Designing a minibinder against a protein tyrosine phosphatase

The surface our binder covers on this protein tyrosine phosphatase is mostly loops, which present tyrosines and a leucine among polar and charged side chains, with a few helical residues alongside. The binder is 88 residues long and meets this surface mainly with its third and fourth helices. Every structure and binding outcome here comes from a prediction model, and nothing is measured in an experiment.

The target sequence: MSASLSHSSPRVLIVCLGNICRSPSAEAVFRKRAEDAGLAIEVDSAGTYGGHAGARPDARAQAAGERRGYDFSNIYARQITASDFSYFSHILAADKQNLADLSAICPAEHRHKIALLLSKSEGGEGQEVPDPYYGTEQGFEQVLDLVESACDAWLADVR

The starting binder: ERDFRSDEDFRRAFERILERRDFEGALRFIRRYPGTRYFEENILYMAQYIYQNYVYNPRYSRRDRNRYMDVAVEGEREFERVYGRIPR

Predicted complex (target, then binder):
Amino acid sequence: MSASLSHSSPRVLIVCLGNICRSPSAEAVFRKRAEDAGLAIEVDSAGTYGGHAGARPDARAQAAGERRGYDFSNIYARQITASDFSYFSHILAADKQNLADLSAICPAEHRHKIALLLSKSEGGEGQEVPDPYYGTEQGFEQVLDLVESACDAWLADVR
Amino acid sequence: ERDFRSDEDFRRAFERILERRDFEGALRFIRRYPGTRYFEENILYMAQYIYQNYVYNPRYSRRDRNRYMDVAVEGEREFERVYGRIPR
Repeated sequence: MSASLSHSSPRVLIVCLGNICRSPSAEAVFRKRAEDAGLAIEVDSAGTYGGHAGARPDARAQAAGERRGYDFSNIYARQITASDFSYFSHILAADKQNLADLSAICPAEHRHKIALLLSKSEGGEGQEVPDPYYGTEQGFEQVLDLVESACDAWLADVR
Repeated sequence: ERDFRSDEDFRRAFERILERRDFEGALRFIRRYPGTRYFEENILYMAQYIYQNYVYNPRYSRRDRNRYMDVAVEGEREFERVYGRIPR
């Protein structure tokens, strides 16, 4: 079987500010839902800010996601790197600041990969995933609701 | 070393430093009061203040936003080292 007949599996990177709340939750959701659907998708997450590198996801994000059956056990915070732009086929920003910061450092040949995470969601043009860090517990549930909807929309395209 | 007549007097002095965006100086200021309510309450206040006013503020460059965020993160880590966990 030649390499020219192999499937190209999407490689999805979800990006937020710190890679401790929103993008880990989205990573966990994408991974589980792709697995449940039998889709061969590589998923990872990163932050535009590197100061949390090596940290586990926020305990509140983990608790909310685990109550819904999502697995955070192998997720650690990291800053996005130059090689991520070439490696991933889709780079999905949680908010417009993430999008702008990614666009500022992304090589021109890879800019087509960048979009808002919610851009495919119903009514989702320009919508953002709010940062729950200094908000209430409900903010972490809202993140999950938004990323679940976004995940379903993105996975429908992959088949 | 300055004695403050109330927590409110301390907070007002501290807020003047924050308004000048001298966050490194603000951290140095509260570190002069280790083991006090001034330290405990205001180090987390500073972290939240930076996060709410600067981290998502498009008026500031990514470099400045990250520099400000580093102080907030350092403050939270210092709180955790002293008290074990941040109240949520």

Each variant is made from the running best, initially the starting binder, and compared with it. All changes are in the binder.

1. We begin with R to K at position 88, the binder's last residue. The arginine hydrogen-bonds to target Y133 and rests against both Y133 and the like-charged R60. The change is predicted to impair binding. Lysine stays near R60 but loses the packing and the hydrogen bond, so it probably keeps the repulsion without the compensation.

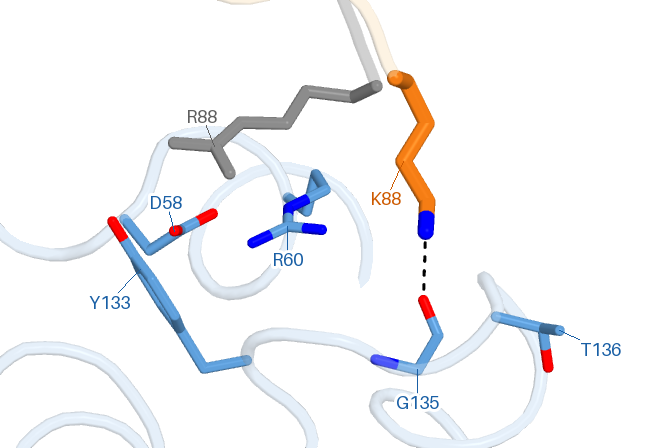
R to K at position 88, with the old side chain gray, the new one orange, and target residues including D58, R60 and Y133 blue. Throughout, dashed lines are the polar contacts of just the one model drawn; the text follows the consensus of the predictions, so the two can differ.

2. Next is R to E at position 65, in helix 4, where the arginine hydrogen-bonds to target Q97 and forms a salt bridge with D101. This variant underperforms badly in silico. Glutamate finds no lasting partner, and binder V55 and Y56 let go of target Q97 and D131, respectively, as Y56 takes new neighbors. An acid facing D101 likely unsettles this whole region.

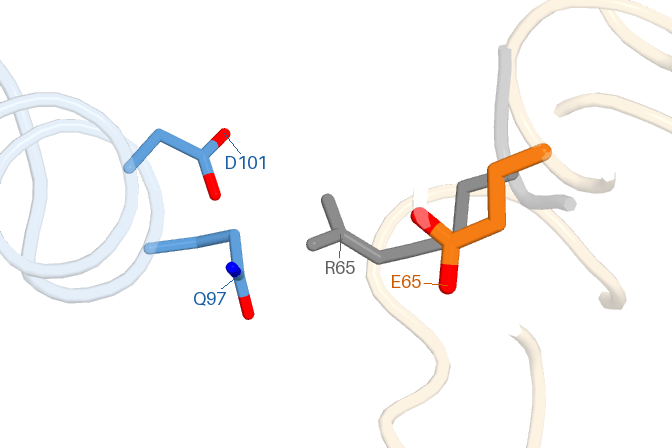
R to E at position 65, with target Q97 and D101.

3. One turn earlier, we have R to K at position 62, whose arginine lies against target D101. The swap is predicted to impair binding severely. The binder can no longer be placed with confidence, so contacts offer no explanation, though positive charge alone seems insufficient here.

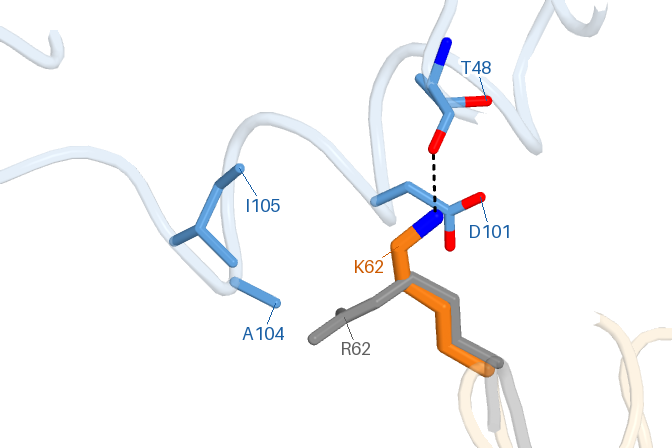
R to K at position 62, near target T48, D101, A104 and I105.

4. Now take E to Y at position 76, in helix 4. The glutamate hydrogen-bonds to target Y133 and Y134. In silico, the variant underperforms by a wide margin and has no reliable bound arrangement. Plausibly, a bulky ring cannot replace a carboxylate that accepts hydrogen bonds from both tyrosines.

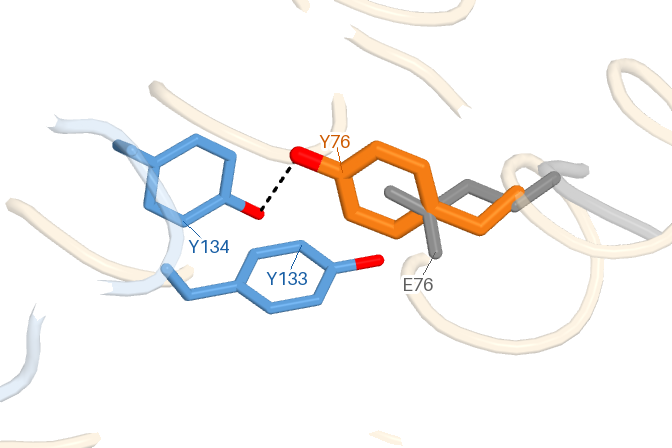
E to Y at position 76, with target Y133 and Y134.

5. In the same helix comes N to F at position 66, where the asparagine touches target Y49. This change is predicted to improve binding, and it becomes the running best. Phenylalanine keeps Y49 and also reaches target L17 and T48, probably covering more nonpolar surface. Elsewhere, binder R88 gains a salt bridge with target D58.

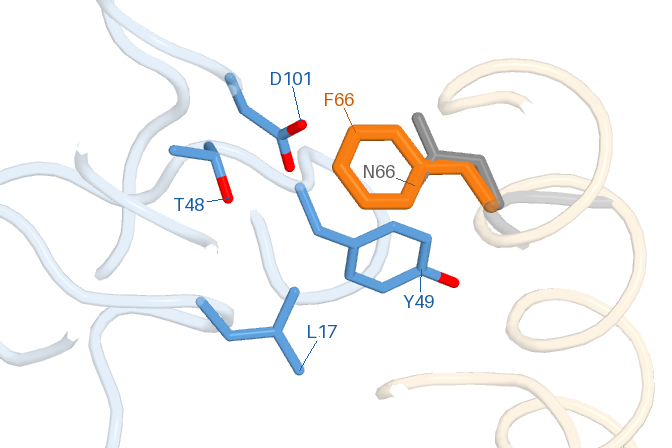
N to F at position 66, near target L17, T48 and Y49.

6. Further along helix 4 is V to R at position 73. The valine nestles against target Y49 and H52. The variant falls far short of the running best in silico, and its placement on the target is uncertain. A long, charged side chain may not fit where a compact, nonpolar one sits.

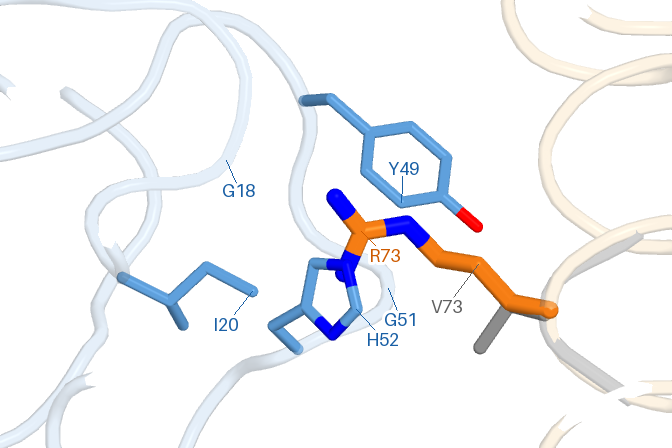
V to R at position 73, laid onto the earlier design's pose, near target Y49, G51 and H52.

7. This variant combines Y to R at position 56, F to D at position 66, and E to D at position 76. In the loop before helix 4, Y56 touches target L17 and hydrogen-bonds to R22 and D131. Binder F66 covers target L17, T48 and Y49, while E76 bonds to target Y133 and Y134. Together, the changes are predicted to impair binding. R56 pairs with target D95 and bonds to Q97 but sits near the positive R22; D66 keeps only Y49, and D76 only Y133. Any of these shifts could contribute.

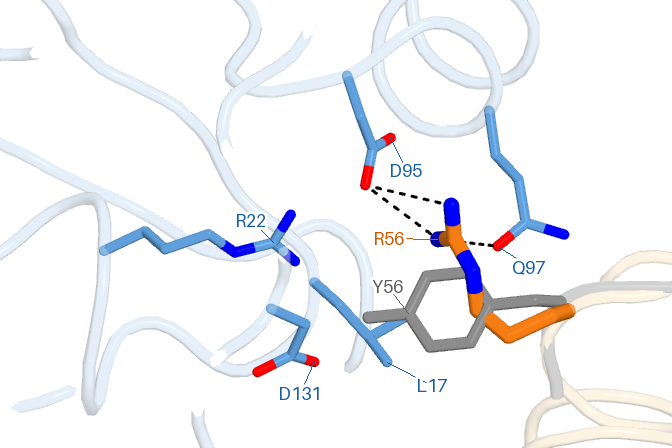
Y to R at position 56, with target L17, R22, D95, Q97 and D131.

8. We move to helix 3 for Y to K at position 51. In the running best, this tyrosine lies against target Y133 and Y134. The change is predicted to impair binding greatly, and no dependable pose emerges. The likely cost is a broad aromatic face, which a flexible, charged lysine cannot supply.

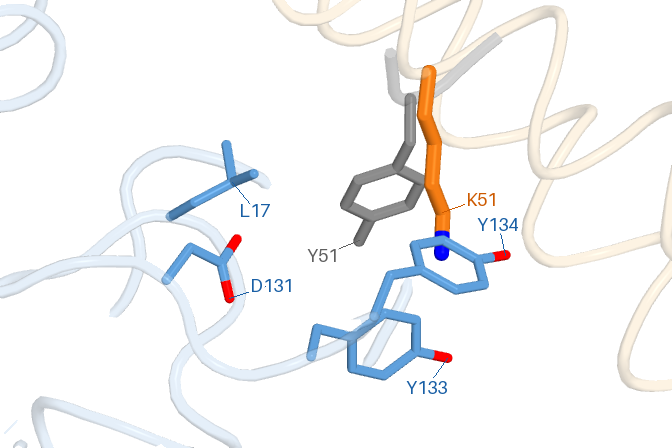
Y to K at position 51, laid onto the earlier design's pose, near target D131, Y133 and Y134.

9. Back at the tail, consider R to F at position 88. The arginine now bridges to target D58, besides its contacts with R60 and Y133. Predicted binding is about the same, so the running best stands. Phenylalanine rests against target R60, Y133 and Y134, and added packing with less repulsion may balance the lost polar bonds.

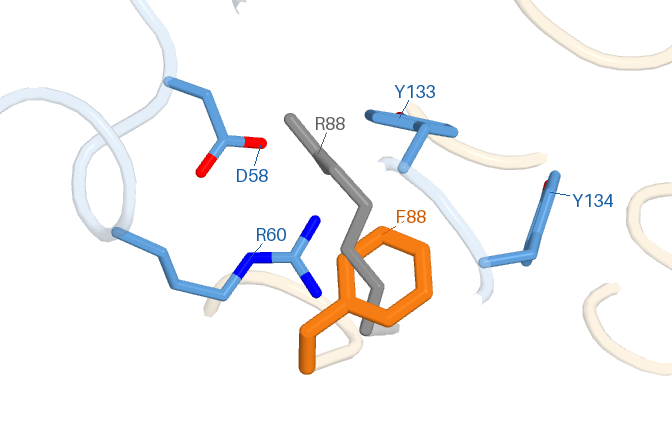
R to F at position 88, with target D58, R60, Y133 and Y134.

10. In helix 3 we have Q to R at position 48, where the glutamine leans on target Y134. The variant roughly ties the running best in silico and is set aside. Arginine leans on the same ring, apparently gaining nothing from its charge, while binder R88 loses its bridge to target D58.

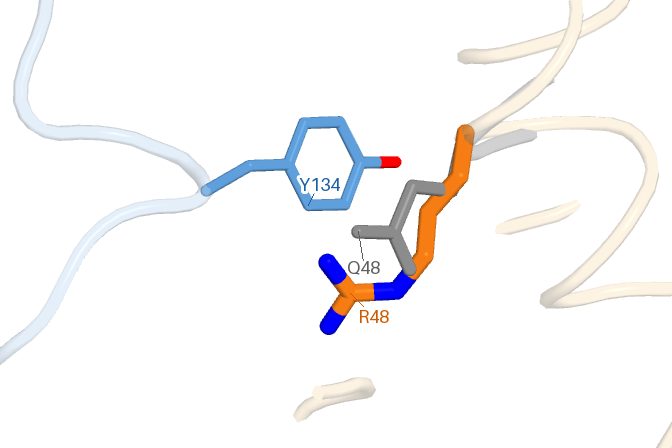
Q to R at position 48, beside target Y134.

11. Next door is A to G at position 47, an alanine that only grazes target Y134. Predicted binding hardly moves, and alanine stays. Glycine grazes Y134 too, suggesting a peripheral position. Binder Y51 loses contact with target Y133, and R88 with target D58, at no evident cost.

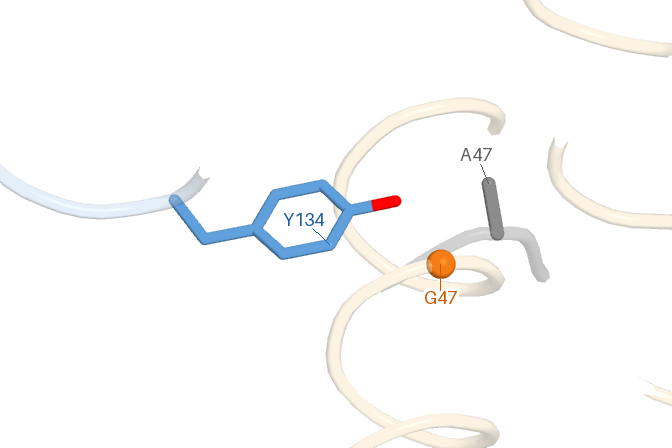
A to G at position 47, beside target Y134.

12. Now comes R to N at position 88, replacing the arginine that contacts target D58, R60 and Y133. In silico, the result is about even, and the change is not kept. Asparagine merely brushes target R60 and Y134. Perhaps shedding the repulsion offsets the lost contacts, a relief lysine does not offer.

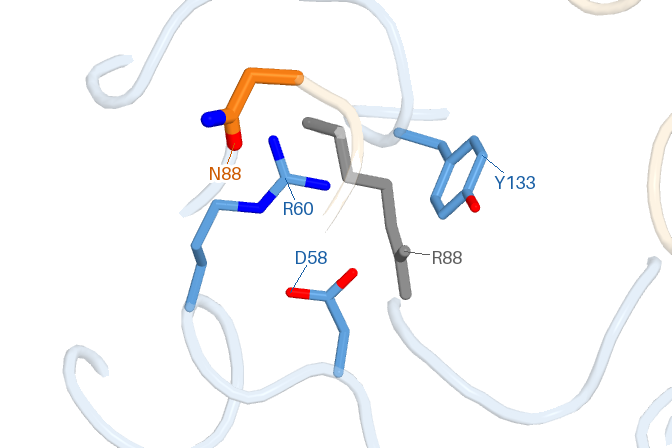
R to N at position 88, with target D58, R60 and Y133.

13. We revisit the glutamine against target Y134 with Q to I at position 48. This leaves predicted binding essentially unchanged, so the running best remains. Isoleucine meets the same ring, which suggests that quite different side chains can supply this contact.

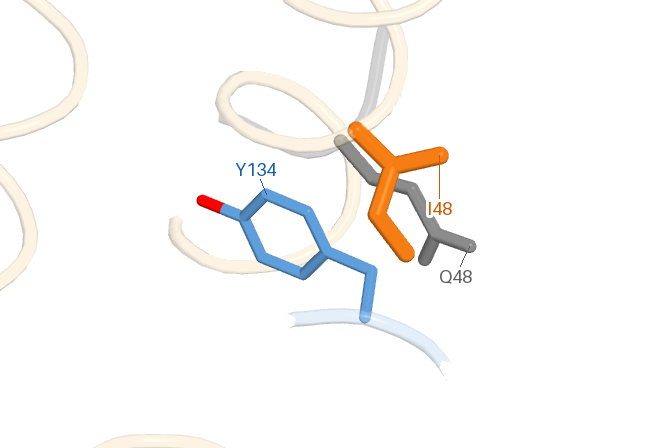
Q to I at position 48, beside target Y134.

14. Here helix 4 takes R to I at position 62, R to N at position 65, and F to H at position 66. Both arginines contact target D101, R65 also bonds to target Q97, and F66 covers target L17, T48 and Y49. The combination underperforms in silico. I62 still touches D101, but N65 has no stable partner, H66 keeps only Y49, and binder V55 loses its backbone bond to Q97. The losses at 65 and 66 are plausible causes, though this variant cannot separate the changes.

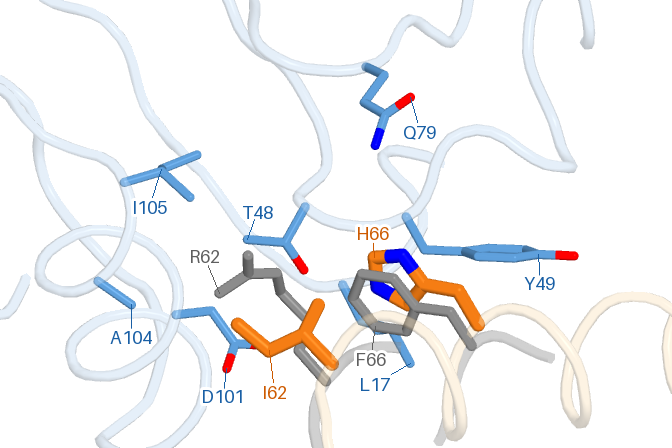
F to H at position 66 and R to I at position 62, near target L17, T48, Y49 and D101.

15. Another combination brings Q to R at position 48, F to Y at position 79, and R to F at position 88. Q48 touches target Y134, F79 in helix 4 has no persistent target contact, and R88 meets target D58, R60 and Y133. This variant outperforms the running best in silico, and all three changes are carried forward. R48 keeps Y134, F88 lies against R60, Y133 and Y134, and Y79 still has no steady partner on the target. The changes at 48 and 88 are each neutral alone, and that at 79 is untested alone, so neither the earlier variants nor the contacts explain the gain.

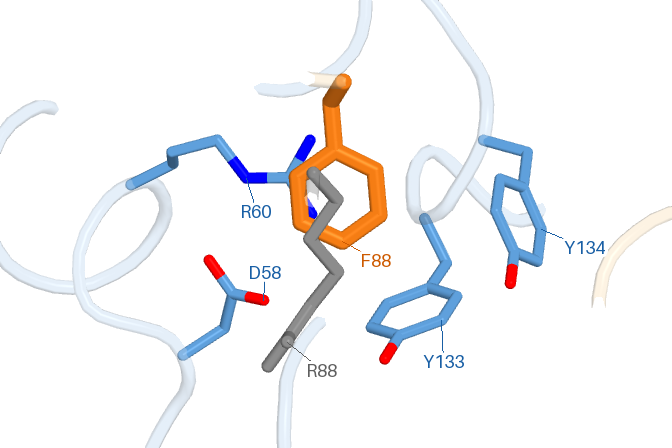
R to F at position 88, near target D58, R60, Y133 and Y134.

16. In the loop after helix 3 is V to H at position 55, where the valine makes a backbone hydrogen bond to target Q97. The change is predicted to impair binding and is dropped. Histidine touches target L17 instead, and binder R65 also loses its bond to Q97. A new backbone bond between binder M69 and target Y49 apparently fails to compensate.

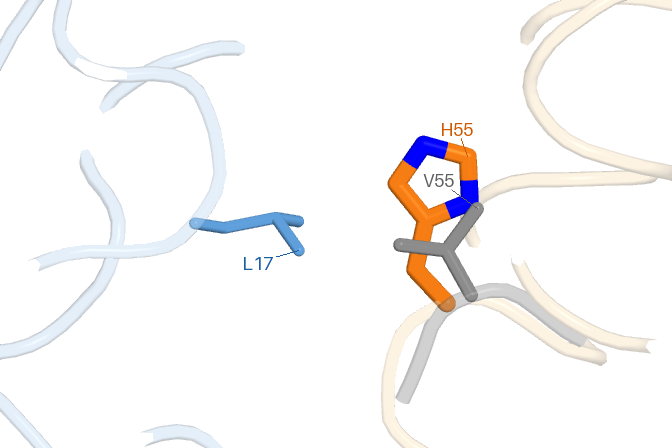
V to H at position 55, beside target L17.

The overall best is variant 15, which differs from the start by carrying R48, F66, Y79 and F88. It outperforms the starting binder in silico, and its interface is predicted with confidence.

Its sequence: ERDFRSDEDFRRAFERILERRDFEGALRFIRRYPGTRYFEENILYMARYIYQNYVYNPRYSRRDRFRYMDVAVEGEREYERVYGRIPF

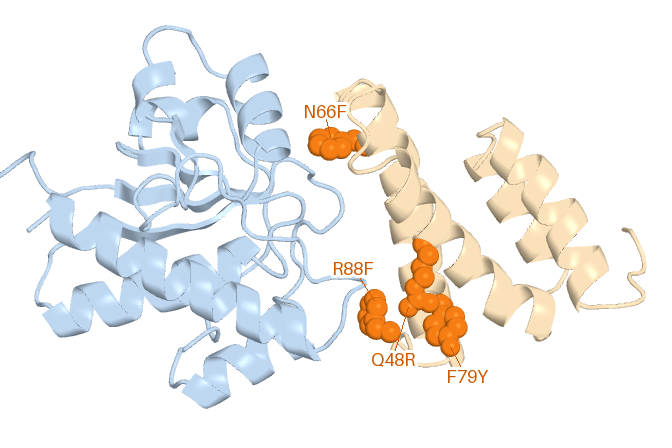
The final complex, with the target pale blue, the binder pale orange, and side chains that differ from the start as orange spheres.

So what does this target want from a binder? The predictions favor aromatic and nonpolar cover for its loops: phenylalanine at binder position 66 over target L17, T48 and Y49, tyrosine at 51 against Y133 and Y134, and a compact valine at 73 beside Y49 and H52. Around these, they favor glutamate at 76 bonding to Y133 and Y134, arginine at 65 engaging Q97 and D101, and arginine at 62 against D101. They also favor keeping the binder's V55 and Y56, although Y56 is changed only in combination.

Binder positions 47, 48 and 88 appear more forgiving, though the best design pairs R48 and F88 with Y79. The predictions argue against lysine at 51, 62 or 88, glutamate at 65, arginine at 73, tyrosine at 76 and histidine at 55. Even a swap that preserves charge can carry a large predicted cost.